Substitutions in a minibinder against carbon monoxide dehydrogenase

The starting design is a 91-residue helical minibinder that lays its third helix across a largely hydrophobic surface of carbon monoxide dehydrogenase from Phycisphaerae. Structures and outcomes alike are computed predictions, with nothing measured in a laboratory.

Target sequence: MAKYEPFNGTEFIDASPEEVHAFLIDLDRLVAIVPGLVKKEIGDDGICRTTVRPGFSFIKANLKQDFELVEHTPHEKVVIGVQAKGIGNKFGVQSTLALTPHESEGTRLDWEAEIVHMSGLVAALGSTIIRAAADQVIKEGFESMRKAIKADQDA

Starting design: DDDDDDEEEEEEEKEVKTLKKLRELVKSFPDEIVAKLKKIIGKVLPNFPIPSNEEKLREYIAFVLFYIKEFLKVPFGFIPITIYYLIKKLQ

The predicted pose of the binder on its target:
């Protein structure tokens, strides 16, 4: 079940829980901003299946990323699953975004990411190495996010 | 209107710098660690030829680790990307 310890954090959004929830369940729109997106299709099952090309690469290996709105509770919770497949690997992460009112008009967003399965090379490397890499990816992602927000404000 | 092109060039520079850092890290790996990684990679990716030259082997390992990091980027990077979008659209 919780074979891998989850990652977590908190962010504050200047929008109501209702607005934040409505935004988070629009999976088609959210997936469209994934860097390196080559192809996107939403199936009848609601799963958004994508092909993503890694950035700079000597080997033109495409990665398949499946995005799923696993469940949601209006204005309170959204659960999104992402499954990455490619280069002999499968890797699944389930992210829970819990929303609570913050001050009079905002939202406290508590997020939790859990590895729900892995196989191939990622499994062979072991959870200690993969967790360290995940910590670095998350840290770099938030650093990039804050930099991009500042750059947008300066534009 | 050329901001998107500039962002792509900056992202490529970051990835090149990341690969350079990984190459330096793998150069510093003890021989025992390199041999262990060679074994693991050979078992899991049998269709990828493994260089016999020691310098090329370490470069190959660095590329493999780079792809693993890229492989994790979307599943774990989706959270900060989603939060960025929230801030951009709702604030």
């Amino acid at each position: 079940m919780a074979k891998y310890e989850p990652f977590n954090g908190t962010e504050f959004i200047d929008a109501s829980p209702e607005e934040v929830h409505a935004f988070l369940i629009d999976l088609d729109r959210l997936v469209a901003i994934v860097p390196g997106l080559v192809k996107k299709e939403i199936g009848d099952d609601g799963i958004c299946r994508t092909t993503v090309r890694p950035g700079f690469s000597f080997i033109k290996a495409n990665l398949k990323q499946d995005f799923e709105l696993v469940e949601h509770t209006p204005h309170e919770k959204v659960v999104i699953g992402v499954q990455a497949k490619g280069i002999g690997n499968k890797f699944g992460v389930q992210s829970t975004l819990a929303l609570t009112p913050h001050e009079s008009e905002g939202t406290r967003l508590d997020w939790e990411a859990e590895i729900v399965h892995m196989s191939g090379l990622v499994a062979a490397l072991g959870s200690t190495i993969i967790r360290a890499a995940a910590d670095q990816v998350i840290k770099e992602g938030f650093e990039s996010m804050r930099k991009a927000i500042k750059a947008d404000q300066d534009a | 209107d050329d901001d998107d092109d500039d962002e792509e060039e900056e992202e490529e520079e970051k990835e090149v710098k990341t690969l350079k850092k990984l190459r330096e890290l793998v150069k510093s790996f003890p021989d025992e660690i390199v041999a262990k990684l060679k074994k693991i990679i050979g078992k899991v990716l049998p269709n990828f030829p493994i260089p016999s030259n020691e310098e090329k082997l370490r470069e190959y390992i660095a590329f493999v680790l780079f792809y693993i990091k890229e492989f994790l980027k979307v599943p774990f990077g989706f959270i900060p990307i989603t939060i960025y979008y929230l801030i951009k659209k709702l604030q």

Binder Phe71 to Ile79 meet the target's strands and neighboring helices, while the binder's tail runs between target helices bearing Phe23 and Met145. Binder Phe63 and Tyr67 touch the target loop around Phe58. All substitutions are in the binder.

1. Judged against the starting design, isoleucine 68 to glutamine, valine 74 to alanine and phenylalanine 78 to leucine confer greatly diminished predicted binding. No reliable pose emerges. Ile68 had rested on target Leu121, Val122 and Leu125, and the other two on target Val34 and Phe67, so added polarity and lost bulk may both contribute.

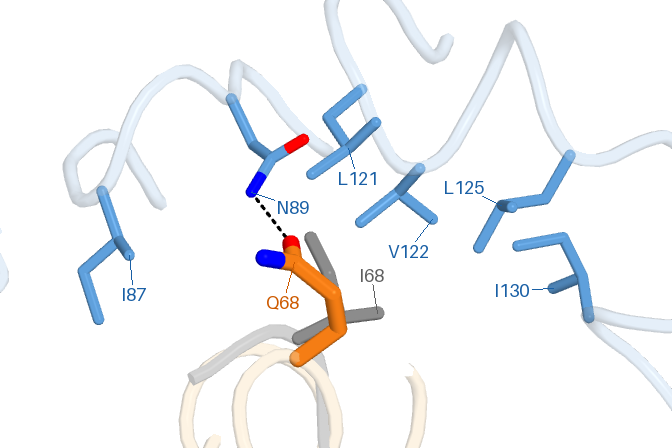
Isoleucine 68 to glutamine near target Leu121, Val122 and Leu125, with the old side chain gray, the new one orange and target residues blue. The close-ups each come from a single predicted structure, whose polar contacts are dashed; the text counts only contacts that most of the models share.

2. Carrying leucine 72 to tryptophan, proline 75 to methionine and glycine 77 to tryptophan, the binder is predicted to bind far worse than the starting design. Its placement becomes uncertain. Leu72 and Pro75 had fitted against target Phe91, and Gly77 had grazed target Val137; three larger side chains plausibly crowd this region.

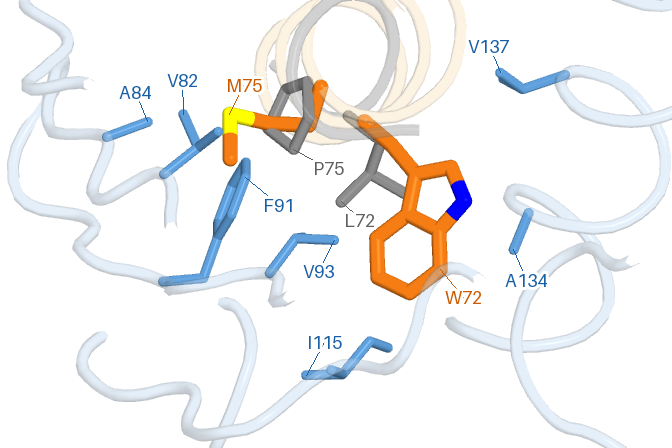
Proline 75 to methionine and leucine 72 to tryptophan near target Val82, Phe91 and Val93.

3. With phenylalanine 78 to tyrosine, tyrosine 85 to phenylalanine and glutamine 91 to valine, predicted binding stays about level. Tyr78 leaves target Leu30 and Val34 but hydrogen-bonds to target Ser95, and Phe85 still touches target Ile33. Val91 gives up a hydrogen bond to the target's Asp14 backbone, so gains and losses may cancel.

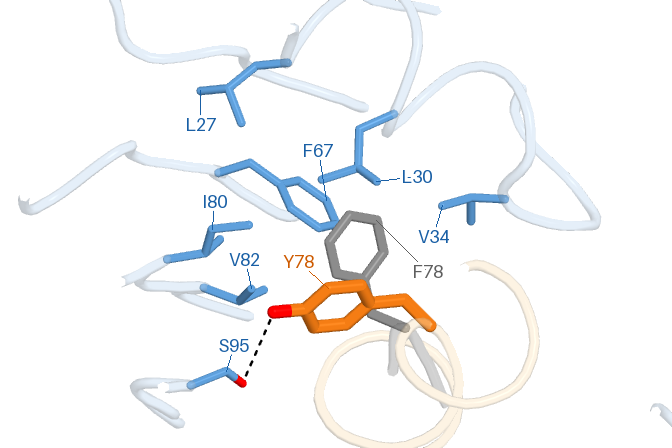
Phenylalanine 78 to tyrosine near target Phe67, Val82 and Ser95.

4. For predicted binding, phenylalanine 71 to lysine with tyrosine 84 to leucine is strongly detrimental. The model finds no dependable pose. Phe71 had nestled among target Leu63, Phe91 and Val122, where a charge would probably be costly. Leucine also cannot reproduce Tyr84's hydrogen bond to target Asp152.

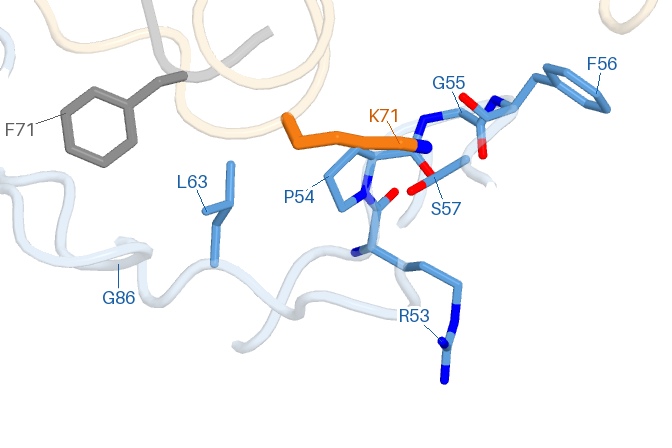
Phenylalanine 71 to lysine, overlaid on the earlier design's pose, near target Pro54, Phe56 and Leu63.

5. Against the starting design, phenylalanine 66 to alanine, proline 75 to asparagine and isoleucine 83 to methionine are predicted to leave binding essentially unchanged. Ala66 meets target Phe56 and Phe58, and Met83 trades target Met145 for Leu109. Asn75 retains target Phe91 and Val93, suggesting room for a compact polar residue.

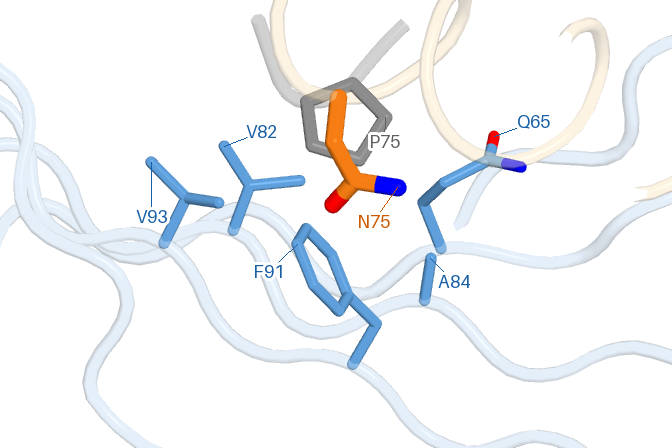
Proline 75 to asparagine near target Phe91 and Val93.

6. Judged against the starting design, glutamate 70 to glutamine and valine 74 to leucine confer no appreciable change in predicted binding. Glu70 had only brushed the target, and Gln70 makes no lasting contact. Leu74 keeps valine's partners, target Val34, Gln65 and Phe67, so a slightly larger hydrophobe apparently fits.

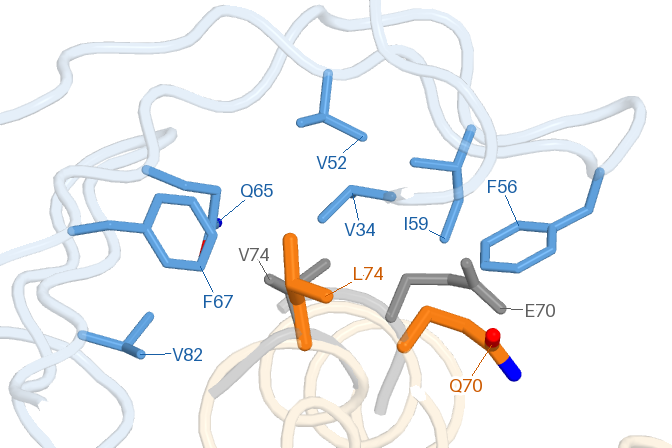
Valine 74 to leucine and glutamate 70 to glutamine near target Val34, Gln65 and Phe67.

7. Carrying phenylalanine 71 to methionine and leucine 86 to arginine, the binder is predicted to bind worse than the starting design. The pose is unreliable. Methionine keeps position 71 nonpolar, whereas arginine brings charge to where Leu86 met target Val20, Phe23 and Leu24. Chemistry points to arginine, though neither substitution is tested alone.

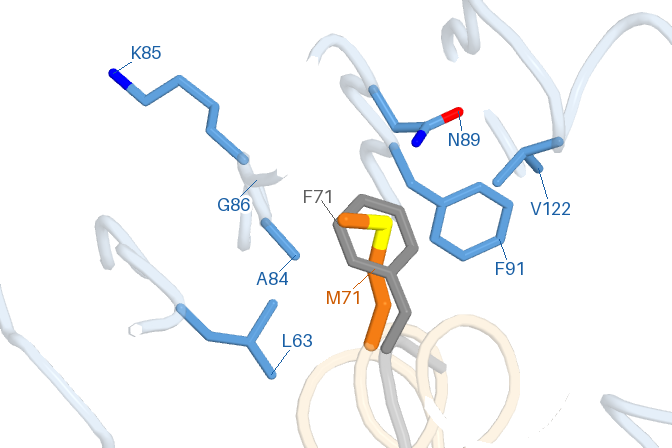
Phenylalanine 71 to methionine near target Leu63, Phe91 and Val122.

8. With glutamate 8 to valine and phenylalanine 63 to glutamate, predicted binding goes up, and this becomes the best design so far. Position 8 has no persistent target contact either way, and Glu63 touches target Phe58 as phenylalanine did. The contacts do not explain the gain.

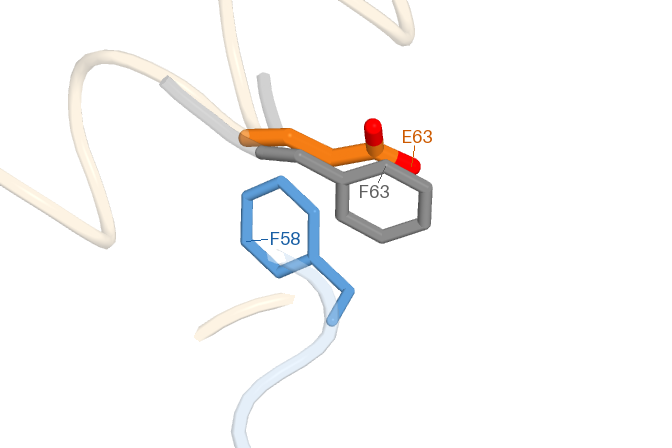
Phenylalanine 63 to glutamate beside target Phe58.

9. For predicted binding, combining isoleucine 40 to histidine, glutamate 63 to leucine and isoleucine 83 to methionine is detrimental relative to design 8. His40 keeps target Ala124, Leu63 keeps target Phe58, and Met83 shifts as in design 5, where it was tolerated. Suspicion therefore falls on positions 40 and 63, although their contacts reveal no cause.

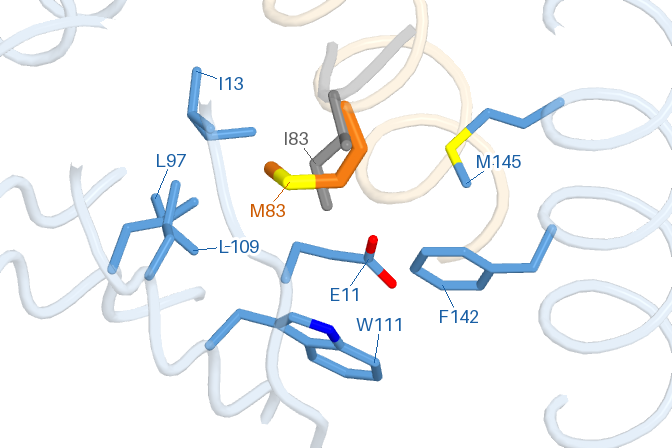
Isoleucine 83 to methionine near target Glu11, Leu109 and Phe142.

10. Against design 8, phenylalanine 66 to methionine and proline 75 to threonine are predicted to leave binding much the same, and neither is kept. Position 66 still only skims target Phe56. Thr75 loses target Val82 and Ala84 but holds Phe91 and Val93, as asparagine did.

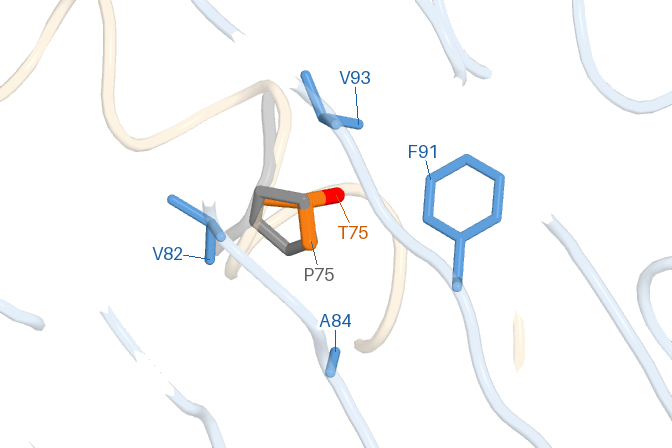
Proline 75 to threonine near target Val82, Ala84, Phe91 and Val93.

11. Judged against design 8, isoleucine 79 to serine and leucine 90 to glutamine confer sharply diminished predicted binding. No trustworthy pose remains. Ile79 had leaned on target Trp111, and Leu90 on target Ala15, Glu19 and Val20. Polar replacements probably cover these mostly nonpolar patches poorly.

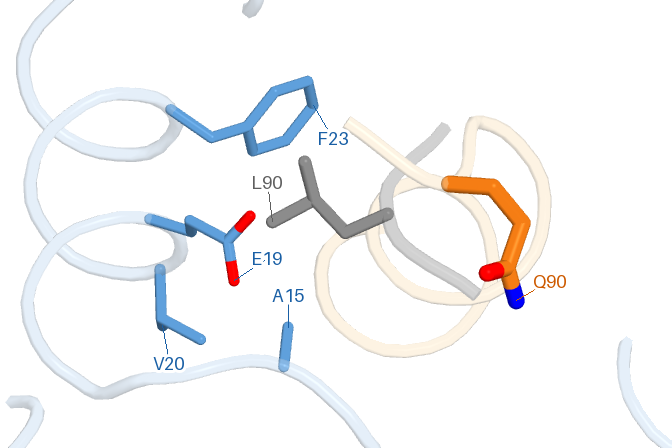
Leucine 90 to glutamine near target Ala15, Glu19 and Val20.

12. Carrying isoleucine 40 to leucine, lysine 73 to tryptophan and valine 74 to glycine, the binder is predicted to bind worse than design 8. Leu40 adds target Leu121 and Trp73 adds target Gly141, but Gly74 loses target Val34 and Phe67 and scarcely reaches Gln65. Lost packing and glycine's weak helix propensity may outweigh the additions.

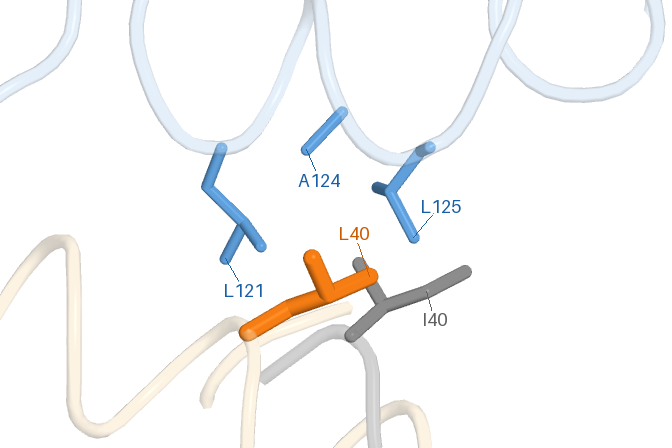
Isoleucine 40 to leucine near target Leu121, Ala124 and Leu125.

13. With phenylalanine 71 to methionine, proline 75 to threonine and phenylalanine 76 to isoleucine, predicted binding rises above design 8, and all three are carried forward. Met71 picks up target Leu63 while releasing Val122, and Thr75 keeps proline's partners. Ile76 retains target Phe7, Val93 and Ile138 and gains Val137. Smaller or more flexible side chains may seat the helix better, but no single substitution can be credited.

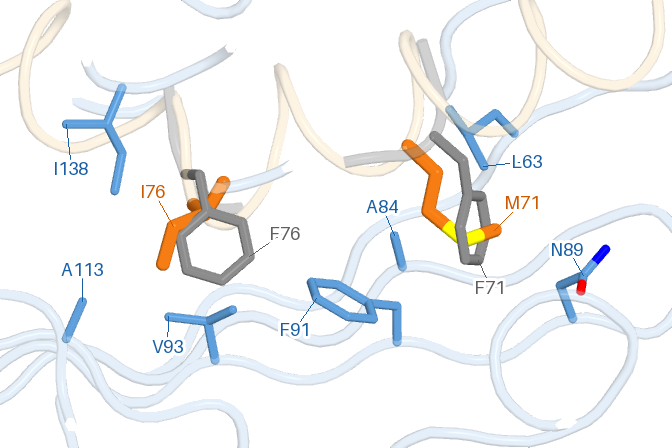
Phenylalanine 71 to methionine and phenylalanine 76 to isoleucine near target Leu63, Phe91, Val93 and Ile138.

14. For predicted binding, valine 44 to tyrosine with tyrosine 84 to methionine is beneficial relative to design 13, giving a new best design so far. Tyr44 extends beyond target Gly120 and Leu121 to Ala124, while Met84 touches only target Met145. The ring's broader coverage may account for the gain, though it is not isolated.

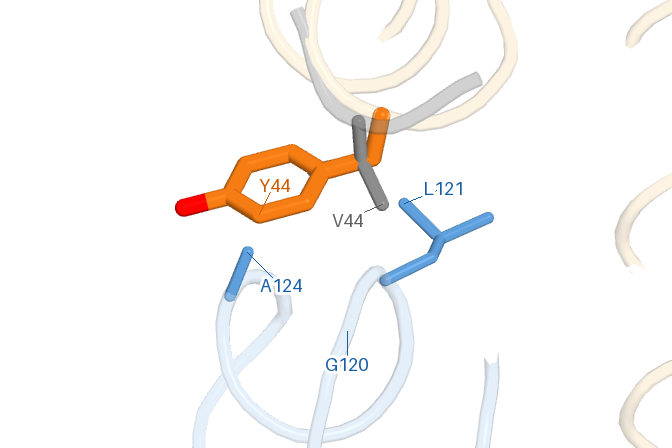
Valine 44 to tyrosine near target Gly120, Leu121 and Ala124.

15. Against design 14, glutamate 59 to aspartate, methionine 71 to serine and isoleucine 83 to valine are predicted to leave a far poorer binder. Asp59 loses a faint contact with target Phe58, and Val83 keeps its partners. Ser71 retains target Phe91 but loses Leu63, Lys85 and Asn89, making an underfilled pocket the likeliest cause.

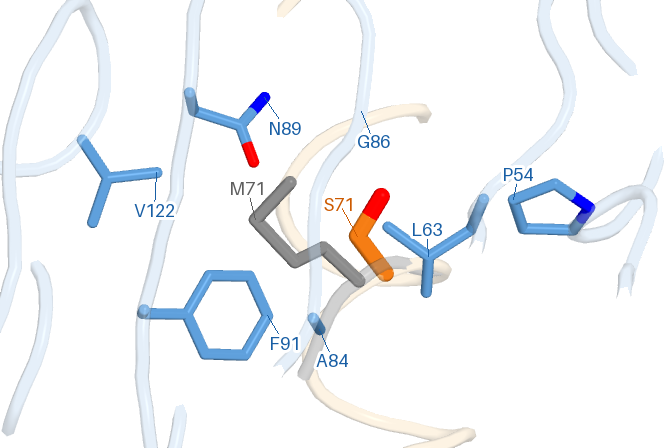
Methionine 71 to serine near target Leu63, Asn89 and Phe91.

16. Judged against design 14, valine 16 to alanine, glutamate 63 to phenylalanine and valine 74 to alanine confer greatly diminished predicted binding. In design 14, Glu63 hydrogen-bonds to the target's Ser57 side chain and the backbone from Ser57 to Ile59, which phenylalanine cannot do. Ala74 only grazes target Gln65, and Ala16 loses a marginal contact with target Phe56. The missing hydrogen bonds plausibly matter, alongside looser packing.

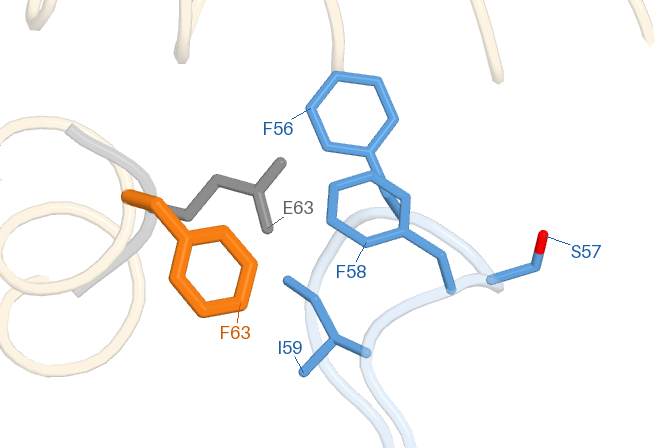
Glutamate 63 to phenylalanine beside target Phe56, Ser57, Phe58 and Ile59.

Design 14 is the overall best, with a confidently modelled interface and far better predicted binding than the start. It carries Val8, Tyr44, Glu63, Met71, Thr75, Ile76 and Met84.

Final design: DDDDDDEVEEEEEKEVKTLKKLRELVKSFPDEIVAKLKKIIGKYLPNFPIPSNEEKLREYIAEVLFYIKEMLKVTIGFIPITIMYLIKKLQ

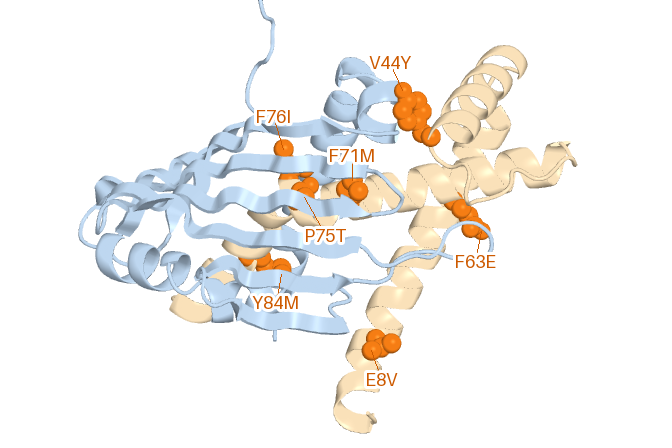
The final complex, with the target pale blue, the binder pale orange and side chains differing from the start as orange spheres.

For this target, the predictions favor a long, mostly nonpolar helical face, though every inference rests on grouped substitutions. Binder position 71 suits methionine or phenylalanine beside target Leu63 and Phe91, position 74 valine or leucine, and position 75 a compact residue such as threonine. Hydrophobes at 68, 72, 76, 79, 83, 86 and 90, with an aromatic at 78, complete the face. At its edge, the favored design places tyrosine at 44 over target Leu121 and glutamate at 63, where it can accept hydrogen bonds from the target's Ser57 to Ile59 loop. The predictions discourage charged or polar residues at 68, 71, 79, 86 and 90, alanine or glycine at 74, nonpolar residues at 63, and enlarging 72, 75 and 77 together.